Researcher: The target is a PTS system protein from Vibrionaceae.

Target sequence: MNIVMITACPSGVANSILAAGLLEQAAAKLGWNAKVECQSSVIDSTPLSTSDIEQADLVVVASDVAIDLSRFAGKKLYQGAINEVIADSVAFLNSASEKAEVLAESEAKAAASSETKKIVAITACPTGVAHTFMAAEALEEEGKRRGHQIKVETRGSVGAKNQLTDQEIADADLVIIAADIEVPLDRFNGKKMYRTKTGPALKKTAEEMDKAFVEASVLSTLGH

Starting minibinder: SLERRFFRKVRRIFRVMRERFEENEEKLKSPEERREYIRLFIREFRETLDFLIELYEIIRRAQ

A model of the two together, with the target as the first chain:
Amino acid sequence: MNIVMITACPSGVANSILAAGLLEQAAAKLGWNAKVECQSSVIDSTPLSTSDIEQADLVVVASDVAIDLSRFAGKKLYQGAINEVIADSVAFLNSASEKAEVLAESEAKAAASSETKKIVAITACPTGVAHTFMAAEALEEEGKRRGHQIKVETRGSVGAKNQLTDQEIADADLVIIAADIEVPLDRFNGKKMYRTKTGPALKKTAEEMDKAFVEASVLSTLGH
Amino acid sequence: SLERRFFRKVRRIFRVMRERFEENEEKLKSPEERREYIRLFIREFRETLDFLIELYEIIRRAQ
Repeated sequence: MNIVMITACPSGVANSILAAGLLEQAAAKLGWNAKVECQSSVIDSTPLSTSDIEQADLVVVASDVAIDLSRFAGKKLYQGAINEVIADSVAFLNSASEKAEVLAESEAKAAASSETKKIVAITACPTGVAHTFMAAEALEEEGKRRGHQIKVETRGSVGAKNQLTDQEIADADLVIIAADIEVPLDRFNGKKMYRTKTGPALKKTAEEMDKAFVEASVLSTLGH
Repeated sequence: SLERRFFRKVRRIFRVMRERFEENEEKLKSPEERREYIRLFIREFRETLDFLIELYEIIRRAQ
């Protein structure tokens, strides 16, 4: 049996990586030919190829976050939570083989992101070096995973990289500030903004981005 | 593999850290600024190592 598997969680630090490893081991125990796309904000992701998907008899999704299912239209698909994999990965795969249902094209389209958002972000820490870079990469990967355009400016007490232009800010649907130091916010007046820290942005990227879309508020004036 | 992807990430993080430290060092105008920046950089470097160790332990458990 050829299977393809996706793992994803609110961050790439813990559960998606663990689930990917457990699922690979379980597939090997069952004698299945498996390929895994571990969606992670903190390690490089290797996406499944079109050929991998075409050859798959079964698609297995272990995810605690929303997944774009459009590329799996017409495939037998089973979806479950990462905790189910961690509890018993072999049982999870056996359930998948028994309970998977063909994903209708309409269901695949409904699960697909049909709306690209434009996100601009700042990551900032005292040096502008490691925390800003790692958080920026995590935000970029998560935005891309969701099908969004995203640009992240990284800043420290000295130095800035990948600076946002006025036009990019004007065009943005959402501003994310992941800063451990104070950063100037006046250029974002009138924009929907979500504020967090580099730690959560790195370690809980998908959760923080969900919060950003729900909780962002307009910076209404310079006067608070 | 997960390990190979992890080591690629580690290599990229350290390369970027070195490059950005060197660029920012050029912008430091006084010995006091240099000392403060170095102190903050060392703290961040320790925190980065702690994060990478935590991530590596997760990858080991996954294998």

Every structure and binding outcome here comes from computation rather than experiment.

What happens with Tyr37Trp and Glu44Lys together in the binder's second helix?

Modeller: The pair is predicted to weaken binding greatly. Originally, Tyr37 hydrogen-bonds to the backbone of target Thr127, while Glu44 bonds to Thr127 and the backbone of Ala130 and His131. The variant cannot be placed reliably. Lysine cannot accept hydrogen bonds as glutamate does, but the bulkier tryptophan could also be responsible.

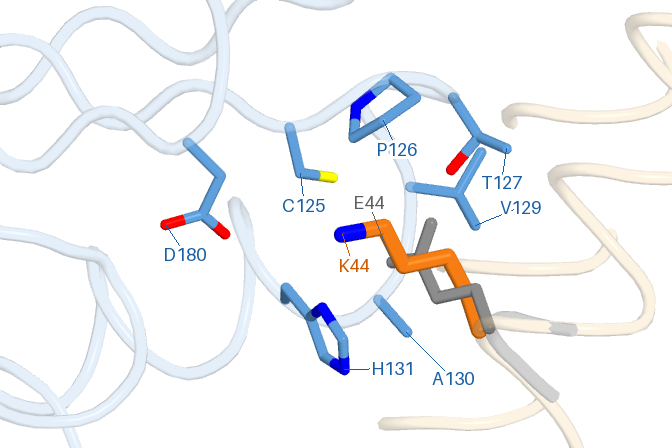
Glu44Lys, overlaid on the earlier pose near target Thr127, Ala130 and His131, with the old side chain gray, the new one orange and target residues blue. Each close-up shows one of several predicted models, with close polar atoms joined by dashes; some don't hold up in repeat predictions, and the text doesn't count them.

Researcher: And Tyr37Ser alone?

Modeller: It is computed to be strongly unfavorable, again without a dependable pose. Tyrosine lies against target Thr127 and Val158. Serine keeps a hydroxyl but lacks the ring, so reach and bulk probably matter here. The starting design remains the incumbent, the best so far.

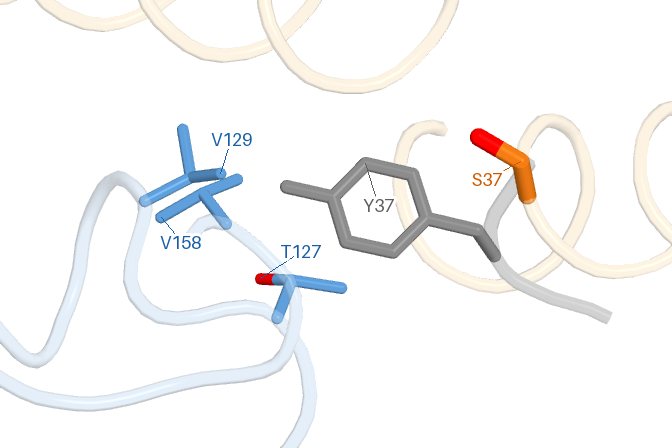
Tyr37Ser with target Thr127, Val129 and Val158.

Researcher: What about Leu55Ala, further along that helix?

Modeller: This replacement is predicted to strengthen binding and gives a new incumbent. Alanine still touches target Val42. In the first helix, binder Arg5 gains a backbone hydrogen bond with target Asp44 and binder Lys9 meets Ile43, although binder Arg12 loses its salt bridge to Asp44. The smaller side chain may let the helices settle differently against this target loop.

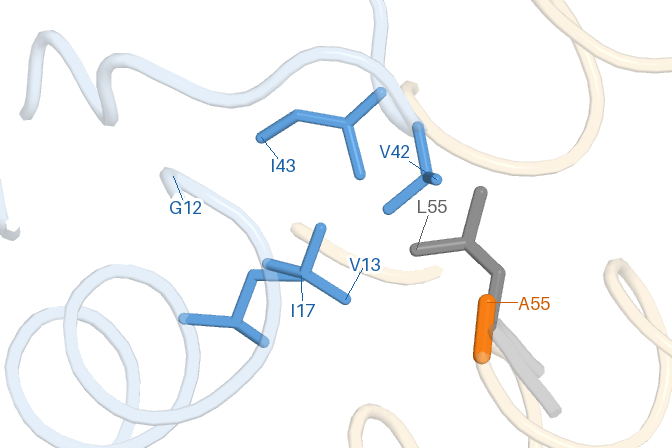
Leu55Ala with target Val13, Val42 and Ile43.

Researcher: With Ala55 in place, how do Tyr37Phe and Glu44Asp fare?

Modeller: Together they are predicted to impair binding. Phenylalanine touches target Thr127 and Val129 but cannot make tyrosine's hydrogen bond. Aspartate bonds to Thr127, Ala130 and His131, yet misses the Thr127 backbone, as binder Asn24 now does too. Losing these backbone bonds may be the cost, though the two replacements cannot be separated here.

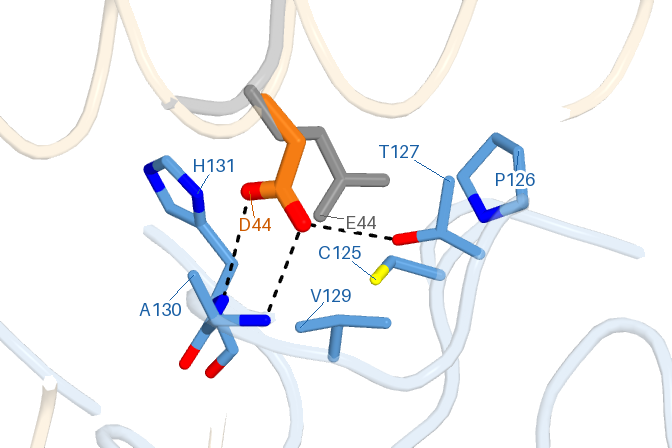
Glu44Asp with target Thr127, Ala130 and His131.

Researcher: What does Phe51Tyr do in the second helix?

Modeller: It is computed to be unfavorable. The ring keeps its contacts with target Val42, Leu202 and Lys203 and adds a hydrogen bond to Ser41, so the contacts alone don't explain the result. Possibly that bond fails to repay the cost of stripping water from a hydroxyl in largely nonpolar surroundings.

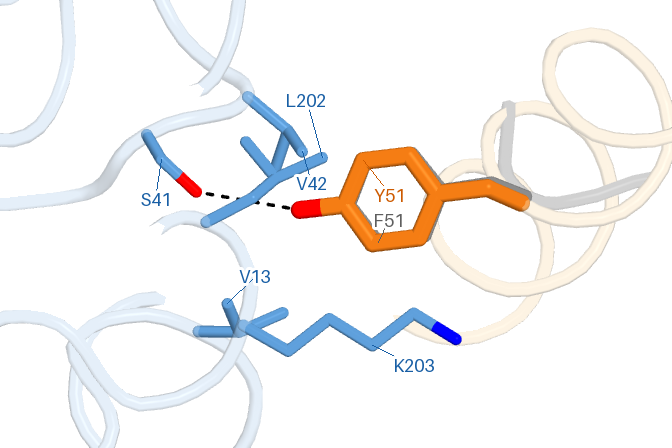
Phe51Tyr with target Ser41, Val42, Leu202 and Lys203.

Researcher: Suppose Glu44Asp is paired with Ala55Gln.

Modeller: That design is predicted to weaken binding. Aspartate again makes several hydrogen bonds but loses the one to the backbone of target Thr127. Glutamine touches target Val13 as well as Val42, putting a polar group beside two nonpolar side chains. Either change could contribute.

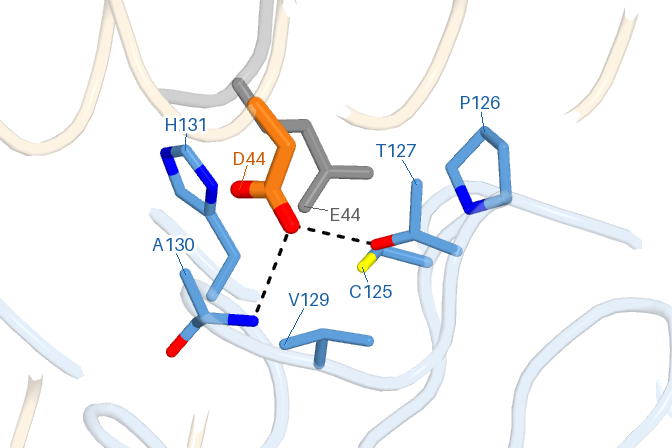
Glu44Asp with target Thr127, Ala130 and His131.

Researcher: How about Arg20Ile in the first helix?

Modeller: Predicted binding is essentially unchanged, so the incumbent keeps arginine. Isoleucine gives up the hydrogen bond to target Thr154 but preserves contact with Val129, Phe133 and Lys161. Binder Phe41 and Phe51 also pick up target Val129 and Met134, respectively, which may compensate.

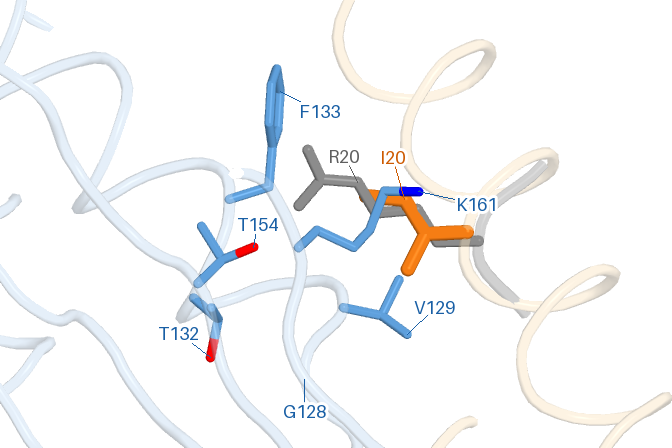
Arg20Ile with target Val129, Phe133, Thr154 and Lys161.

Researcher: And Leu28Pro, in the loop between the binder's helices?

Modeller: Proline is predicted to impair binding. Leucine rests on target Val158, whereas proline makes no consistent contact. Binder Lys27 gains hydrogen bonds to the target backbone, but binder Asn24 and Tyr37 lose theirs to Thr127. Proline's restricted backbone may reshape the turn and displace its neighbors.

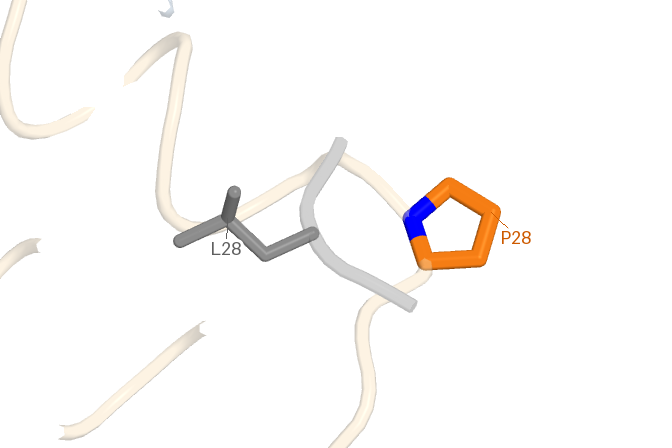
Leu28Pro, with the old binder overlaid on the new pose and no target residue near enough to draw.

Researcher: What if Leu2Pro, at the start of the first helix, accompanies Phe51Tyr?

Modeller: The combination is computed to be highly unfavorable. Leu2 sits against target Ala20 and Cys38, while proline only grazes Ile17 and Ile43. Binder Arg5 also loses its hydrogen bond to the backbone of target Val36. Tyr51 keeps the old ring contacts and adds Met134. Tyrosine alone carries a smaller predicted penalty, so proline probably adds to it.

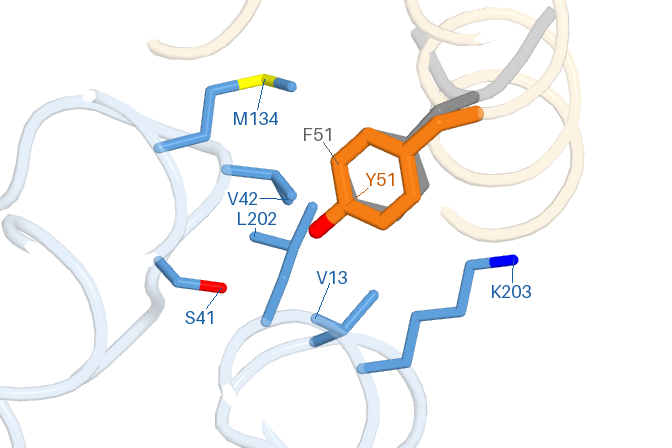
Phe51Tyr with target Val42, Met134, Leu202 and Lys203.

Researcher: How do Phe51Met and Ala55Phe work together?

Modeller: They are predicted to weaken binding. Methionine keeps target Leu202 and Lys203 but trades Val42 for Met134, while Phe55 touches both Val13 and Val42. Since shrinking position 55 helps, a ring there may crowd the site, though methionine's share is unknown.

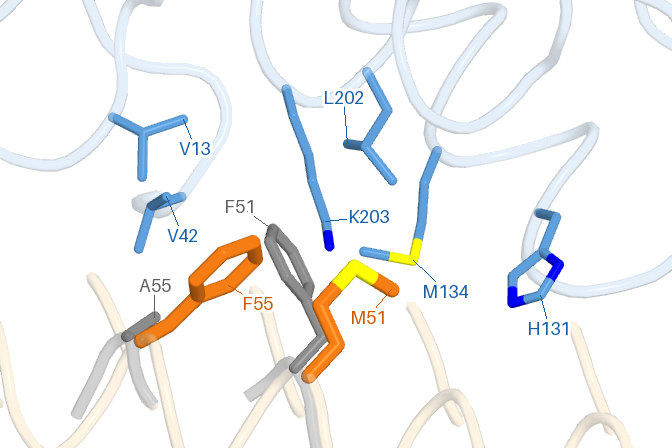
Phe51Met and Ala55Phe with target Val13, Val42, Met134, Leu202 and Lys203.

Researcher: What about Tyr37Phe with Thr48Ile, both in the second helix?

Modeller: This pair is predicted to improve binding, and both replacements join Ala55 in the incumbent. Phe37 stays against target Thr127 without the hydrogen bond. Where Thr48 touches only target Met134, isoleucine also reaches His131, and binder Phe21 and Lys27 gain contacts with Val129 and Gly159, respectively. A larger nonpolar side chain at 48 plausibly fits better, but neither replacement can be credited alone.

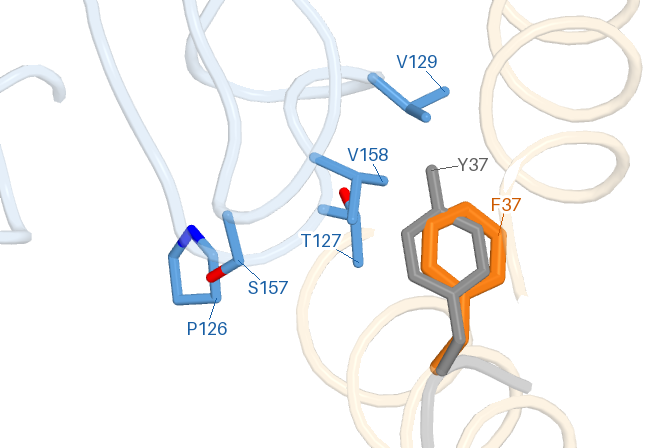
Tyr37Phe with target Thr127, Val129 and Val158.

Researcher: What follows from Leu52Ser, also in that helix?

Modeller: Binding is predicted to weaken. Leucine only brushes target Val42, and serine has no lasting contact. Farther away, binder Phe21 loses target Val129, and binder Lys27 loses Val158 and Gly159. That suggests Leu52 helps hold the binder's helices in position.

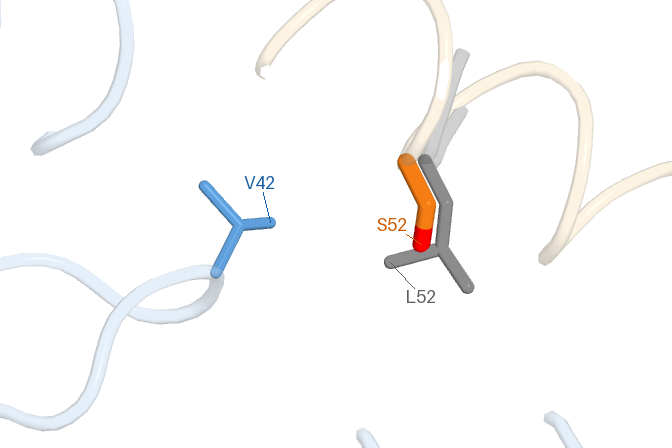
Leu52Ser with target Val42.

Researcher: And Glu44Asp by itself?

Modeller: It is computed to be unfavorable. Glutamate touches target Cys125, Thr127 and His131, hydrogen-bonding to both the side chain and backbone of Thr127. Aspartate retains only the His131 contact, and binder Asn24 loses its Thr127 bond too. Aspartate misses that backbone in every design carrying it, so the same charge seems insufficient without glutamate's extra carbon.

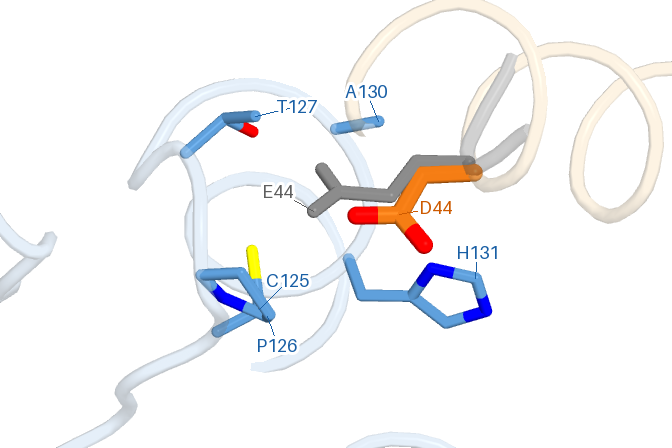
Glu44Asp with target Cys125, Thr127 and His131.

Researcher: How does Phe51Leu compare?

Modeller: Leucine is predicted to strengthen binding and is carried into the incumbent. It keeps target Val13, Val42 and Lys203 while giving up Met134 and Leu202. Elsewhere, binder Leu2 meets target Ile43, Leu52 settles against Val42, and Ala62 reaches Gly21. A compact, branched side chain may seat the binder better than a ring does.

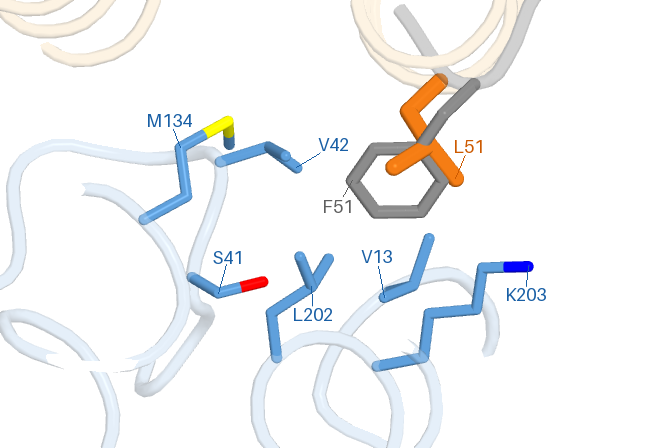
Phe51Leu with target Val13, Val42, Met134, Leu202 and Lys203.

Researcher: What about Leu2Phe and Arg8Phe in the first helix?

Modeller: Together they are predicted to impair binding severely. Phe2 keeps target Ala20, Cys38 and Ile43 and adds Ile17, but loses Leu2's backbone hydrogen bond to Glu24. Phe8 hardly reaches target Asp44, with which arginine forms a salt bridge, and binder Arg5 loses its backbone bond there. Leaving that acidic residue without those partners is a plausible cause, though Phe2 may contribute.

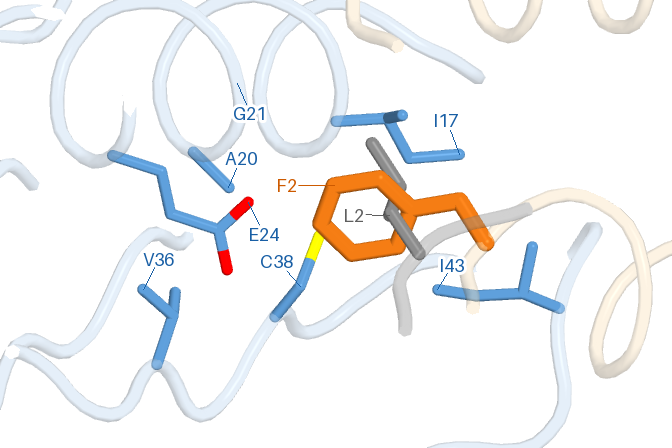
Leu2Phe with target Ile17, Ala20, Glu24, Cys38 and Ile43.

Researcher: And Arg20Ile on the present incumbent?

Modeller: Here it is predicted to weaken binding sharply. Arginine spans target Val129, Phe133, Thr154 and Lys161, with a hydrogen bond to Thr154. Isoleucine keeps only Val129, and binder Asn24 loses its bond to target Thr127. The same replacement is neutral in the earlier design, where it preserves more of these contacts, so its effect apparently depends on the rest of the binder.

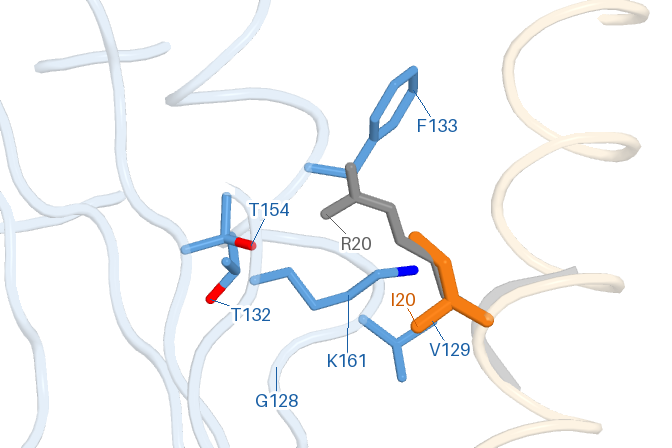
Arg20Ile with target Val129, Phe133, Thr154 and Lys161.

Researcher: Which design is best overall?

Modeller: The one carrying Tyr37Phe, Thr48Ile, Phe51Leu and Leu55Ala. It is predicted to bind far better than the starting design, with a confidently modelled interface.

Final sequence: SLERRFFRKVRRIFRVMRERFEENEEKLKSPEERREFIRLFIREFREILDLLIEAYEIIRRAQ

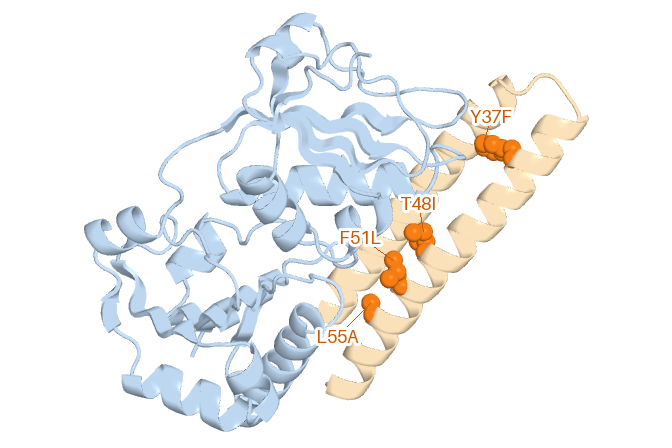
The whole final complex, with the target pale blue, the binder pale orange and side chains that differ from the start as orange spheres.

Researcher: What does this target want from a binder?

Modeller: Around target Thr127, the predictions favor glutamate at binder position 44, long enough to hydrogen-bond to the backbone, and an aromatic ring at 37, whose hydroxyl appears dispensable. Around target Val13 and Val42, they favor modest nonpolar side chains: leucine at 51 and 52, and alanine at 55. Isoleucine at 48, alongside Phe37, suits target His131 and Met134.

On the first helix, they favor keeping Arg20 across target Phe133 and Thr154, and Leu2 against Ala20 and Cys38. Binder Arg8 pairs with target Asp44, while Lys9 and Arg12 pair with Glu137, although these salt bridges are never varied singly. In the loop, Leu28 covers target Val158.

The predictions disfavor aspartate at 44, serine at 37 or 52, tyrosine at 51, proline at 28 and, in the final background, isoleucine at 20. Lysine at 44, tryptophan at 37, methionine at 51, glutamine or phenylalanine at 55, proline at 2 and phenylalanine at 2 or 8 appear only in unfavorable pairs, so the case against each is less certain.